# Reviewing a minibinder against an actinomycete flavin oxidoreductase

Target sequence: MSVNIEVDLVAGFKAAFRGYPTGVAIISVAGPDGPAGLTASSVASVSVAPPALSFSVMDSPSAKLITAADSLVVNLLGAAHAGLAHDFAHSGGPRFTPEQGWTTLPTGEPALLEAQAVLRCVPLHRVAVGASTVLIASVTSVGIGTAGGRLIYHERRFLTERPTRADAASATAPASSAMPVVESSRTPEDR

Starting binder, 65 residues: ERFDASALDFDNYDFDALFERIAGDPEREERLRRLRRKYALYRDDGFPPDAENYFYEMIDEIMNG

Modelled complex:
Amino acid sequence: MSVNIEVDLVAGFKAAFRGYPTGVAIISVAGPDGPAGLTASSVASVSVAPPALSFSVMDSPSAKLITAADSLVVNLLGAAHAGLAHDFAHSGGPRFTPEQGWTTLPTGEPALLEAQAVLRCVPLHRVAVGASTVLIASVTSVGIGTAGGRLIYHERRFLTERPTRADAASATAPASSAMPVVESSRTPEDR
Amino acid sequence: ERFDASALDFDNYDFDALFERIAGDPEREERLRRLRRKYALYRDDGFPPDAENYFYEMIDEIMNG
């Protein structure tokens, strides 16, 4: 391997993360002129006690609304929202239309109640790094959605994965039997 | 006449054309120059996923006010 090829730190960094598959979320907030939001692939759990998560956004006008907000929603996405994830990551697409399934929480934030999970958050810390801000937030409420296919960000694409046969069988059961407890008692066989 | 930043191809921005459109506005020219330098870091494999949206919004702000 040529030392010169691997010395380009930025190219190597981008290549490493291009190949690393991640989950997908939309971060949504109430702004002074209406809702704002962005797709993120950086959401991670941070703590159980208190419940907390982190994510990063590049410092666009929309991201500044997110990082300045007193509260926000992290919508963890499944396969049904692949198109929406694309629209909130790319230029000029429609956002917050009624057809997209947005609702307004009693506390004012836009939320996708049909997402895999909906996490209402209050910011704890904001850390600037280059053109991005890392936000750490405490989680104040959680809604768990209906089981569905997975949404993955990999190689600059939003990829869907169908539920496993076990997950598909669970999804066709009565709604009362498809709740998160059933999902946690059935270890998915996606390998 | 508003500029449609959503029509741009994130993988191949034509900054010369953007500079021509705002010629004679030194403040916008300086902002666009700084953005071009940043774009060079992201252009081949824009990571994170919101990089395209970032550049779209920054160009829209520079071009349209």

The starting binder laid its third helix across target Leu38, Ser41, Met58–Ser62 and Ala89–Ser91. Its second helix and loops reached target Lys14, Arg18 and Arg156. All structures and outcomes here were computed rather than measured.

## Phenylalanine 10 to valine, aspartate 50 to glutamate

Binder Phe10 grazed target Arg156, while Asp50 packed against target Met58 and hydrogen-bonded to its backbone. The mutations were predicted to strengthen binding and gave the new working design. Binder Val10 remained peripheral, but Glu50 switched to target Ala40, Ser41 and Ser42, hydrogen-bonding to both serines and their backbones. Its longer reach may explain the gain, though neither mutation was tested alone.

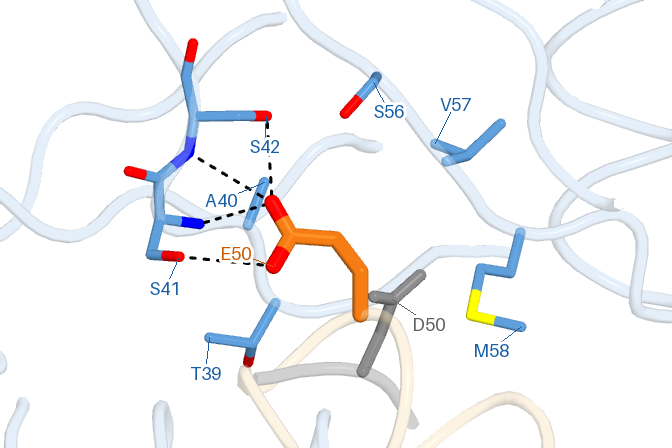
Aspartate 50 to glutamate near target Ala40, Ser41, Ser42 and Met58, with the old side chain gray, the new orange and target residues blue. Each close-up shows one of several predicted models, with close polar atoms joined by dashes; a bond that most other predictions lack is treated as absent in the text.

## Tyrosine 42 to valine, glutamate 50 to tyrosine

Binder Tyr42 rested on target Met58, and Glu50 held the serine pair. In our computational screen, these mutations weakened binding sharply. No reliable pose emerged; tyrosine may have been a poor substitute for a carboxylate, and valine too short to reach the methionine.

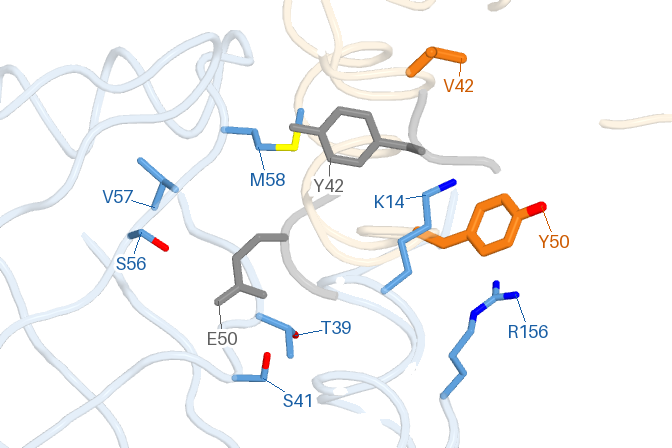
Tyrosine 42 to valine and glutamate 50 to tyrosine, overlaid on the earlier pose near target Ser41 and Met58.

## Tyrosine 42 to serine, phenylalanine 47 to tyrosine

Binder Tyr42 covered target Met58, while Phe47 lay against target Arg156 and made a backbone hydrogen bond to target Tyr153. The variant probably bound far worse, according to the model. Tyr47 kept both contacts, but binder Ser42 only brushed target Lys14, suggesting that lost methionine packing contributed.

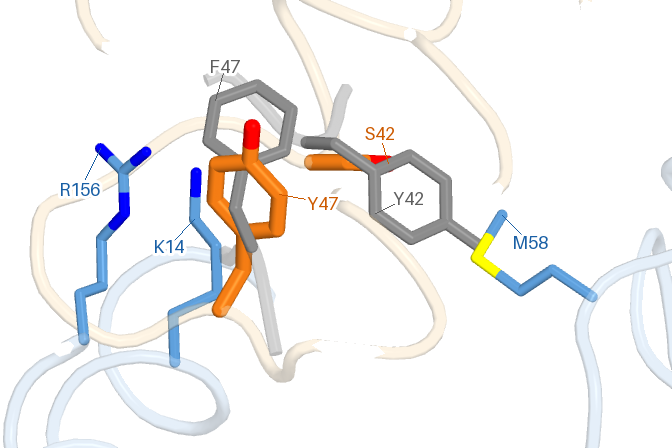
Tyrosine 42 to serine and phenylalanine 47 to tyrosine, with target Lys14, Met58 and Arg156.

## Glutamate 50 to threonine, glutamate 57 to serine

Binder Glu50 hydrogen-bonded to target Ser41 and Ser42, and Glu57 to target Ser60 and Ser62. Shortening both greatly weakened predicted binding. The binder could not be placed confidently, perhaps because two polar anchors went at once.

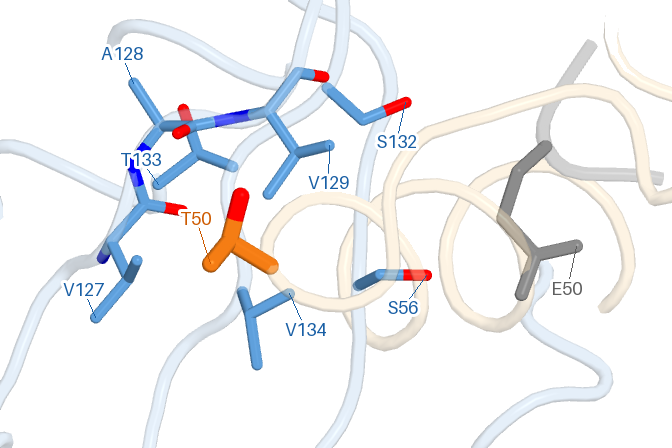
Glutamate 50 to threonine, overlaid on the earlier pose, with target Ser56, Val127–Val129 and Ser132–Val134.

## Leucine 41 to methionine, proline 48 to leucine

Binder Leu41 hydrogen-bonded through its backbone to target Lys14, and Pro48 skimmed target Ser41 and Tyr153. Our screen predicted weaker binding. Met41 kept the bond and added packing on target Val10, while Leu48 stayed marginal. The contacts did not explain the decline; proline may have braced the loop before the third helix.

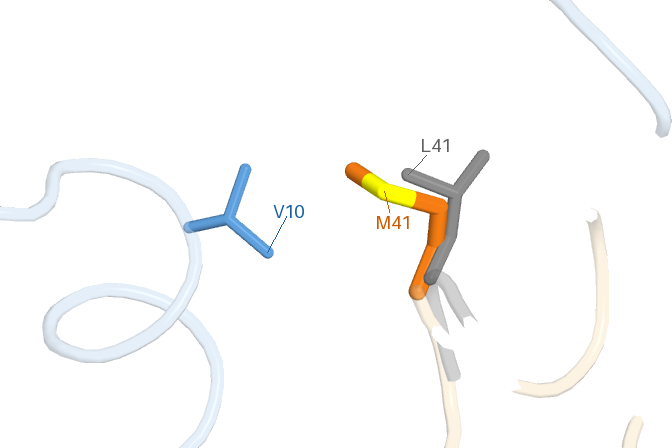
Leucine 41 to methionine beside target Val10.

## Phenylalanine 47 to aspartate, asparagine 53 to tyrosine

Binder Phe47 leaned on target Arg156. Asn53 nestled against target Leu38 and Ala89, sharing a backbone hydrogen bond with the latter. This variant was expected to bind much worse. Its pose was uncertain, possibly reflecting crowding at 53 or lost nonpolar packing at 47.

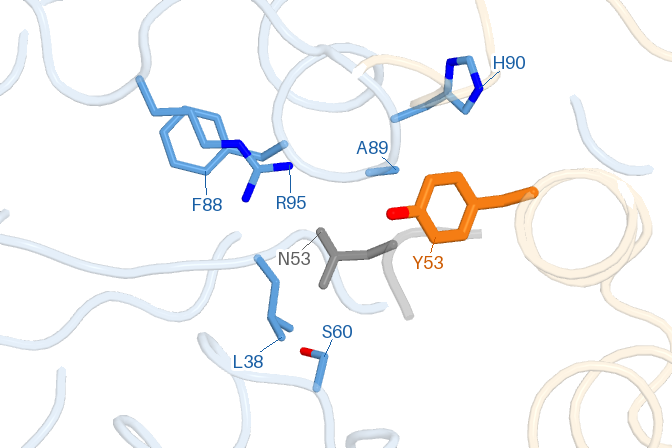
Asparagine 53 to tyrosine, overlaid on the earlier pose near target Leu38, Ser60 and Ala89.

## Alanine 5 to valine, phenylalanine 47 to methionine

Binder Ala5 had no lasting target contact, and Phe47 engaged target Tyr153 and Arg156. The mutations strengthened predicted binding and joined the working design. Val5 stayed off the interface and Met47 kept the same partners, so the contacts offered no explanation. Flexible methionine may have fitted the arginine better.

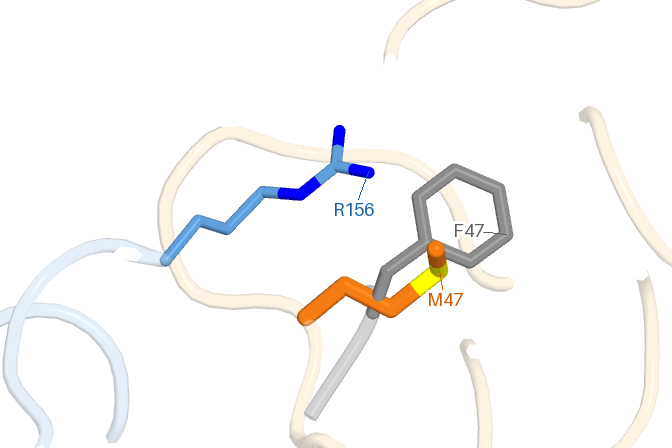
Phenylalanine 47 to methionine beside target Arg156.

## Asparagine 53 to valine, glutamate 57 to glutamine

Binder Asn53 hydrogen-bonded to target Ser60 and Ala89, and Glu57 to target Ser60 and Ser62. In the computational screen, binding weakened substantially. Val53 retained packing but lost both bonds, whereas Gln57 kept its bonds with less packing. Either the lost bonds at 53 or the lost charge at 57 could have mattered.

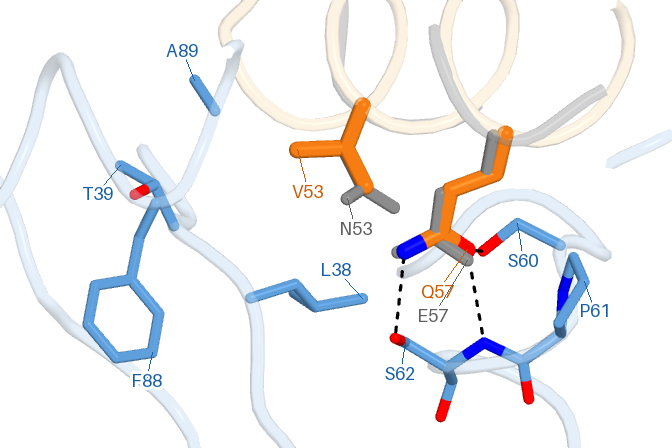
Asparagine 53 to valine and glutamate 57 to glutamine, near target Leu38, Ser60, Ser62 and Ala89.

## Aspartate 45 to histidine, glycine 46 to glutamate

Both binder loop residues lightly touched target Arg18, Glu155 and Arg156. The modelled variant probably bound far worse. Its new side chains made only glancing contacts around target Lys14 and Arg18, leaving the drop unexplained, though the loop may have needed glycine's flexibility.

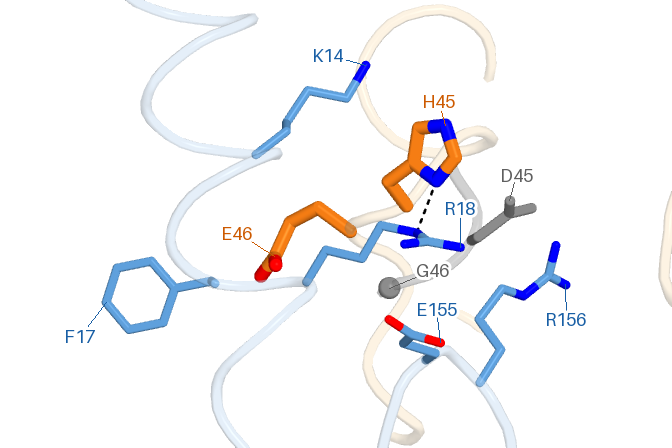
Aspartate 45 to histidine and glycine 46 to glutamate, near target Lys14, Arg18, Glu155 and Arg156.

## Alanine 40 to glutamate, glutamate 52 to glutamine

Binder Ala40 grazed target Lys14. Glu52 hydrogen-bonded to target His90 and Tyr153 and formed a salt bridge with target Arg156. The mutations were predicted to weaken binding. Glu40 found no steady partner, and neutral Gln52 kept the hydrogen bonds but lost the salt bridge, a plausible cause.

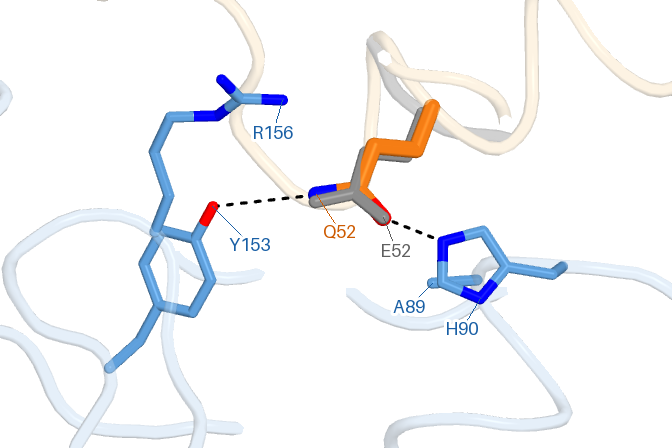
Glutamate 52 to glutamine, with target His90, Tyr153 and Arg156.

## Alanine 51 to phenylalanine, tyrosine 54 to phenylalanine

Binder Ala51 just reached target Met58, while Tyr54 lay across target Met58–Ser60. Our screen predicted much weaker binding. Phe51 packed on the methionine and Phe54 kept its partners, but binder Met47 lost its packing on target Arg156. Added bulk may have shifted the binder, or the tyrosine hydroxyl may have mattered.

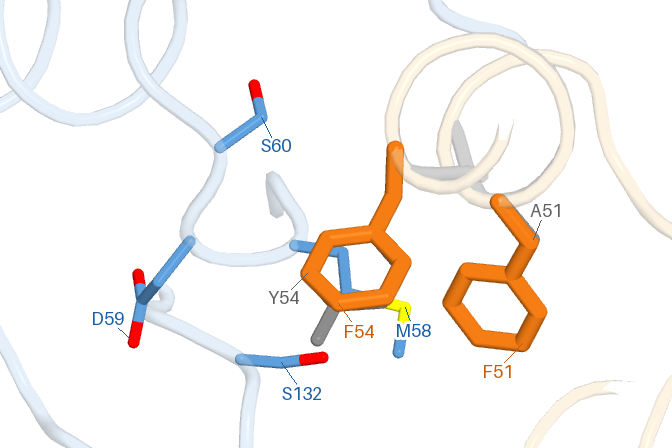
Alanine 51 and tyrosine 54 to phenylalanine, beside target Met58, Asp59 and Ser60.

## Aspartate 45 to tryptophan, glutamate 57 to histidine

Binder Asp45 sat loosely near target Arg18, and Glu57 gripped target Ser60–Ser62. The variant was expected to bind far worse. Trp45 packed on target Lys14, but His57 made none of glutamate's hydrogen bonds, and binder Tyr54 slipped off target Ser60. The new packing apparently could not compensate.

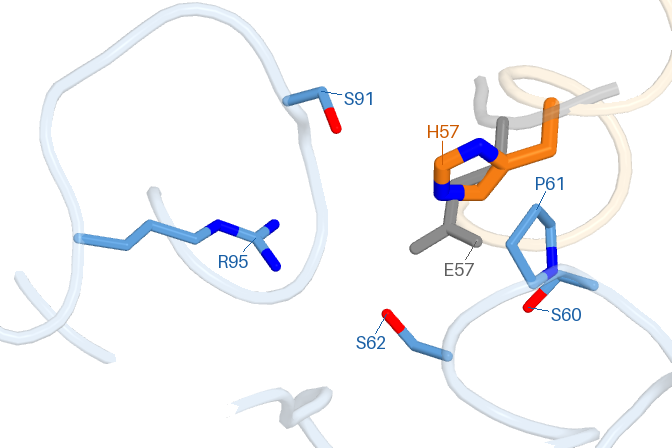
Glutamate 57 to histidine beside target Ser60, Pro61 and Ser62.

## Methionine 47 to phenylalanine, asparagine 53 to threonine

Binder Met47 contacted target Tyr153 and Arg156, while Asn53 bridged target Leu38, Ser60 and Ala89. These mutations markedly weakened predicted binding. Phe47 kept the same partners; Thr53 hydrogen-bonded to target Ala89 but lost the Ser60 bond. That loss probably contributed, although reverting position 47 may also have hurt.

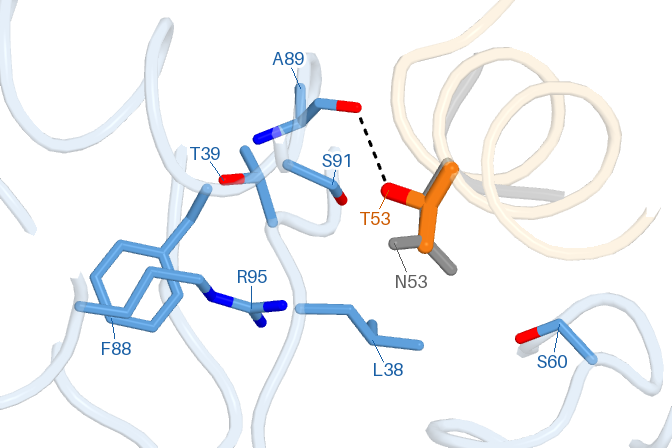
Asparagine 53 to threonine among target Leu38, Ser60 and Ala89.

## Methionine 58 to tyrosine, glutamate 61 to lysine

Binder Met58 and Glu61 both brushed target Pro61. In our computational screen, binding weakened. Tyr58 added packing and hydrogen bonds to target Asp59 and Lys64, while Lys61 stayed marginal. Binder Asn53 left target Leu38, so gains at the edge may have disturbed the centre.

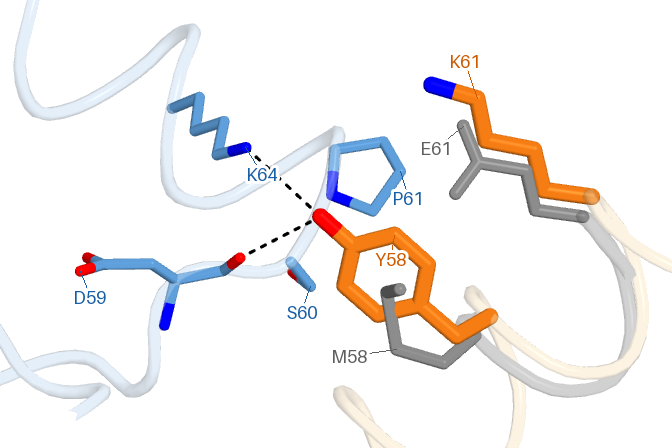
Methionine 58 to tyrosine and glutamate 61 to lysine, near target Asp59, Pro61 and Lys64.

## Tyrosine 56 to asparagine, glutamate 57 to aspartate

Binder Tyr56 covered target His90–Gly92 and hydrogen-bonded to the glycine backbone, while Glu57 held target Ser60–Ser62. The variant probably bound worse, by prediction. Asn56 made only faint contact, Asp57 kept the serine bonds, and binder Asn53 lost its bonds to target Ser60 and Ala89. The shorter side chains may have unseated the helix.

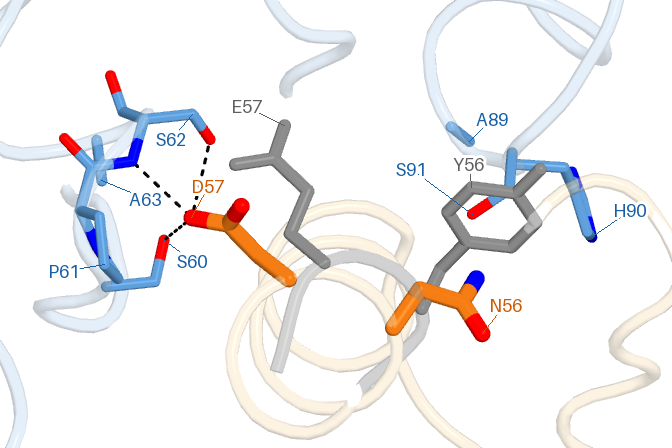
Tyrosine 56 to asparagine and glutamate 57 to aspartate, near target Ser60–Ser62, His90 and Ser91.

## The best design and what the predictions favor

The best design carried binder Val5, Val10, Met47 and Glu50, and was predicted to bind far better than the start, with a confidently modelled interface.

Final sequence: ERFDVSALDVDNYDFDALFERIAGDPEREERLRRLRRKYALYRDDGMPPEAENYFYEMIDEIMNG

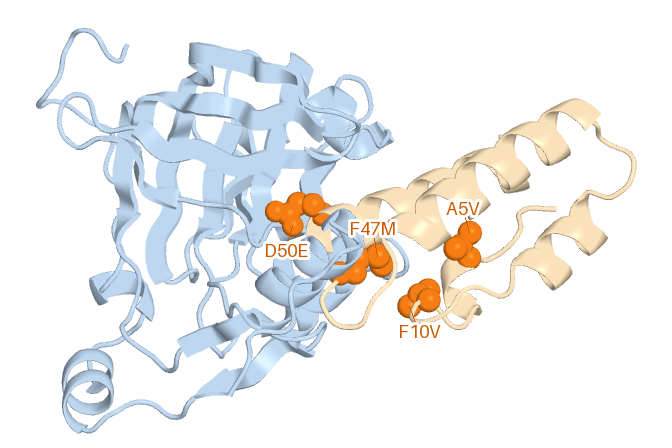
The final complex, with the target pale blue, the binder pale orange and side chains changed from the start as orange spheres.

Since mutations came in pairs, individual preferences remain inferences. The predictions favor a third helix with three glutamates: binder Glu50 for target Ser41 and Ser42, Glu52 for target His90, Tyr153 and Arg156, and Glu57 for target Ser60 and Ser62. Their carboxylates suit these hydrogen-bond donors. Between them, binder 53 appears to need asparagine, compact enough to sit against target Leu38 and Ala89 while bonding to Ser60.

Around this polar core, the predictions favor binder Tyr42 and Tyr54 over target Met58, Tyr56 across target His90–Gly92, and Met47 against target Arg156. They argue against shortening or neutralizing the glutamates, shrinking the tyrosines, adding bulk at binder 51 or 53, and replacing binder Gly46 or Pro48. Extra peripheral contacts did not improve predicted binding when central ones were lost.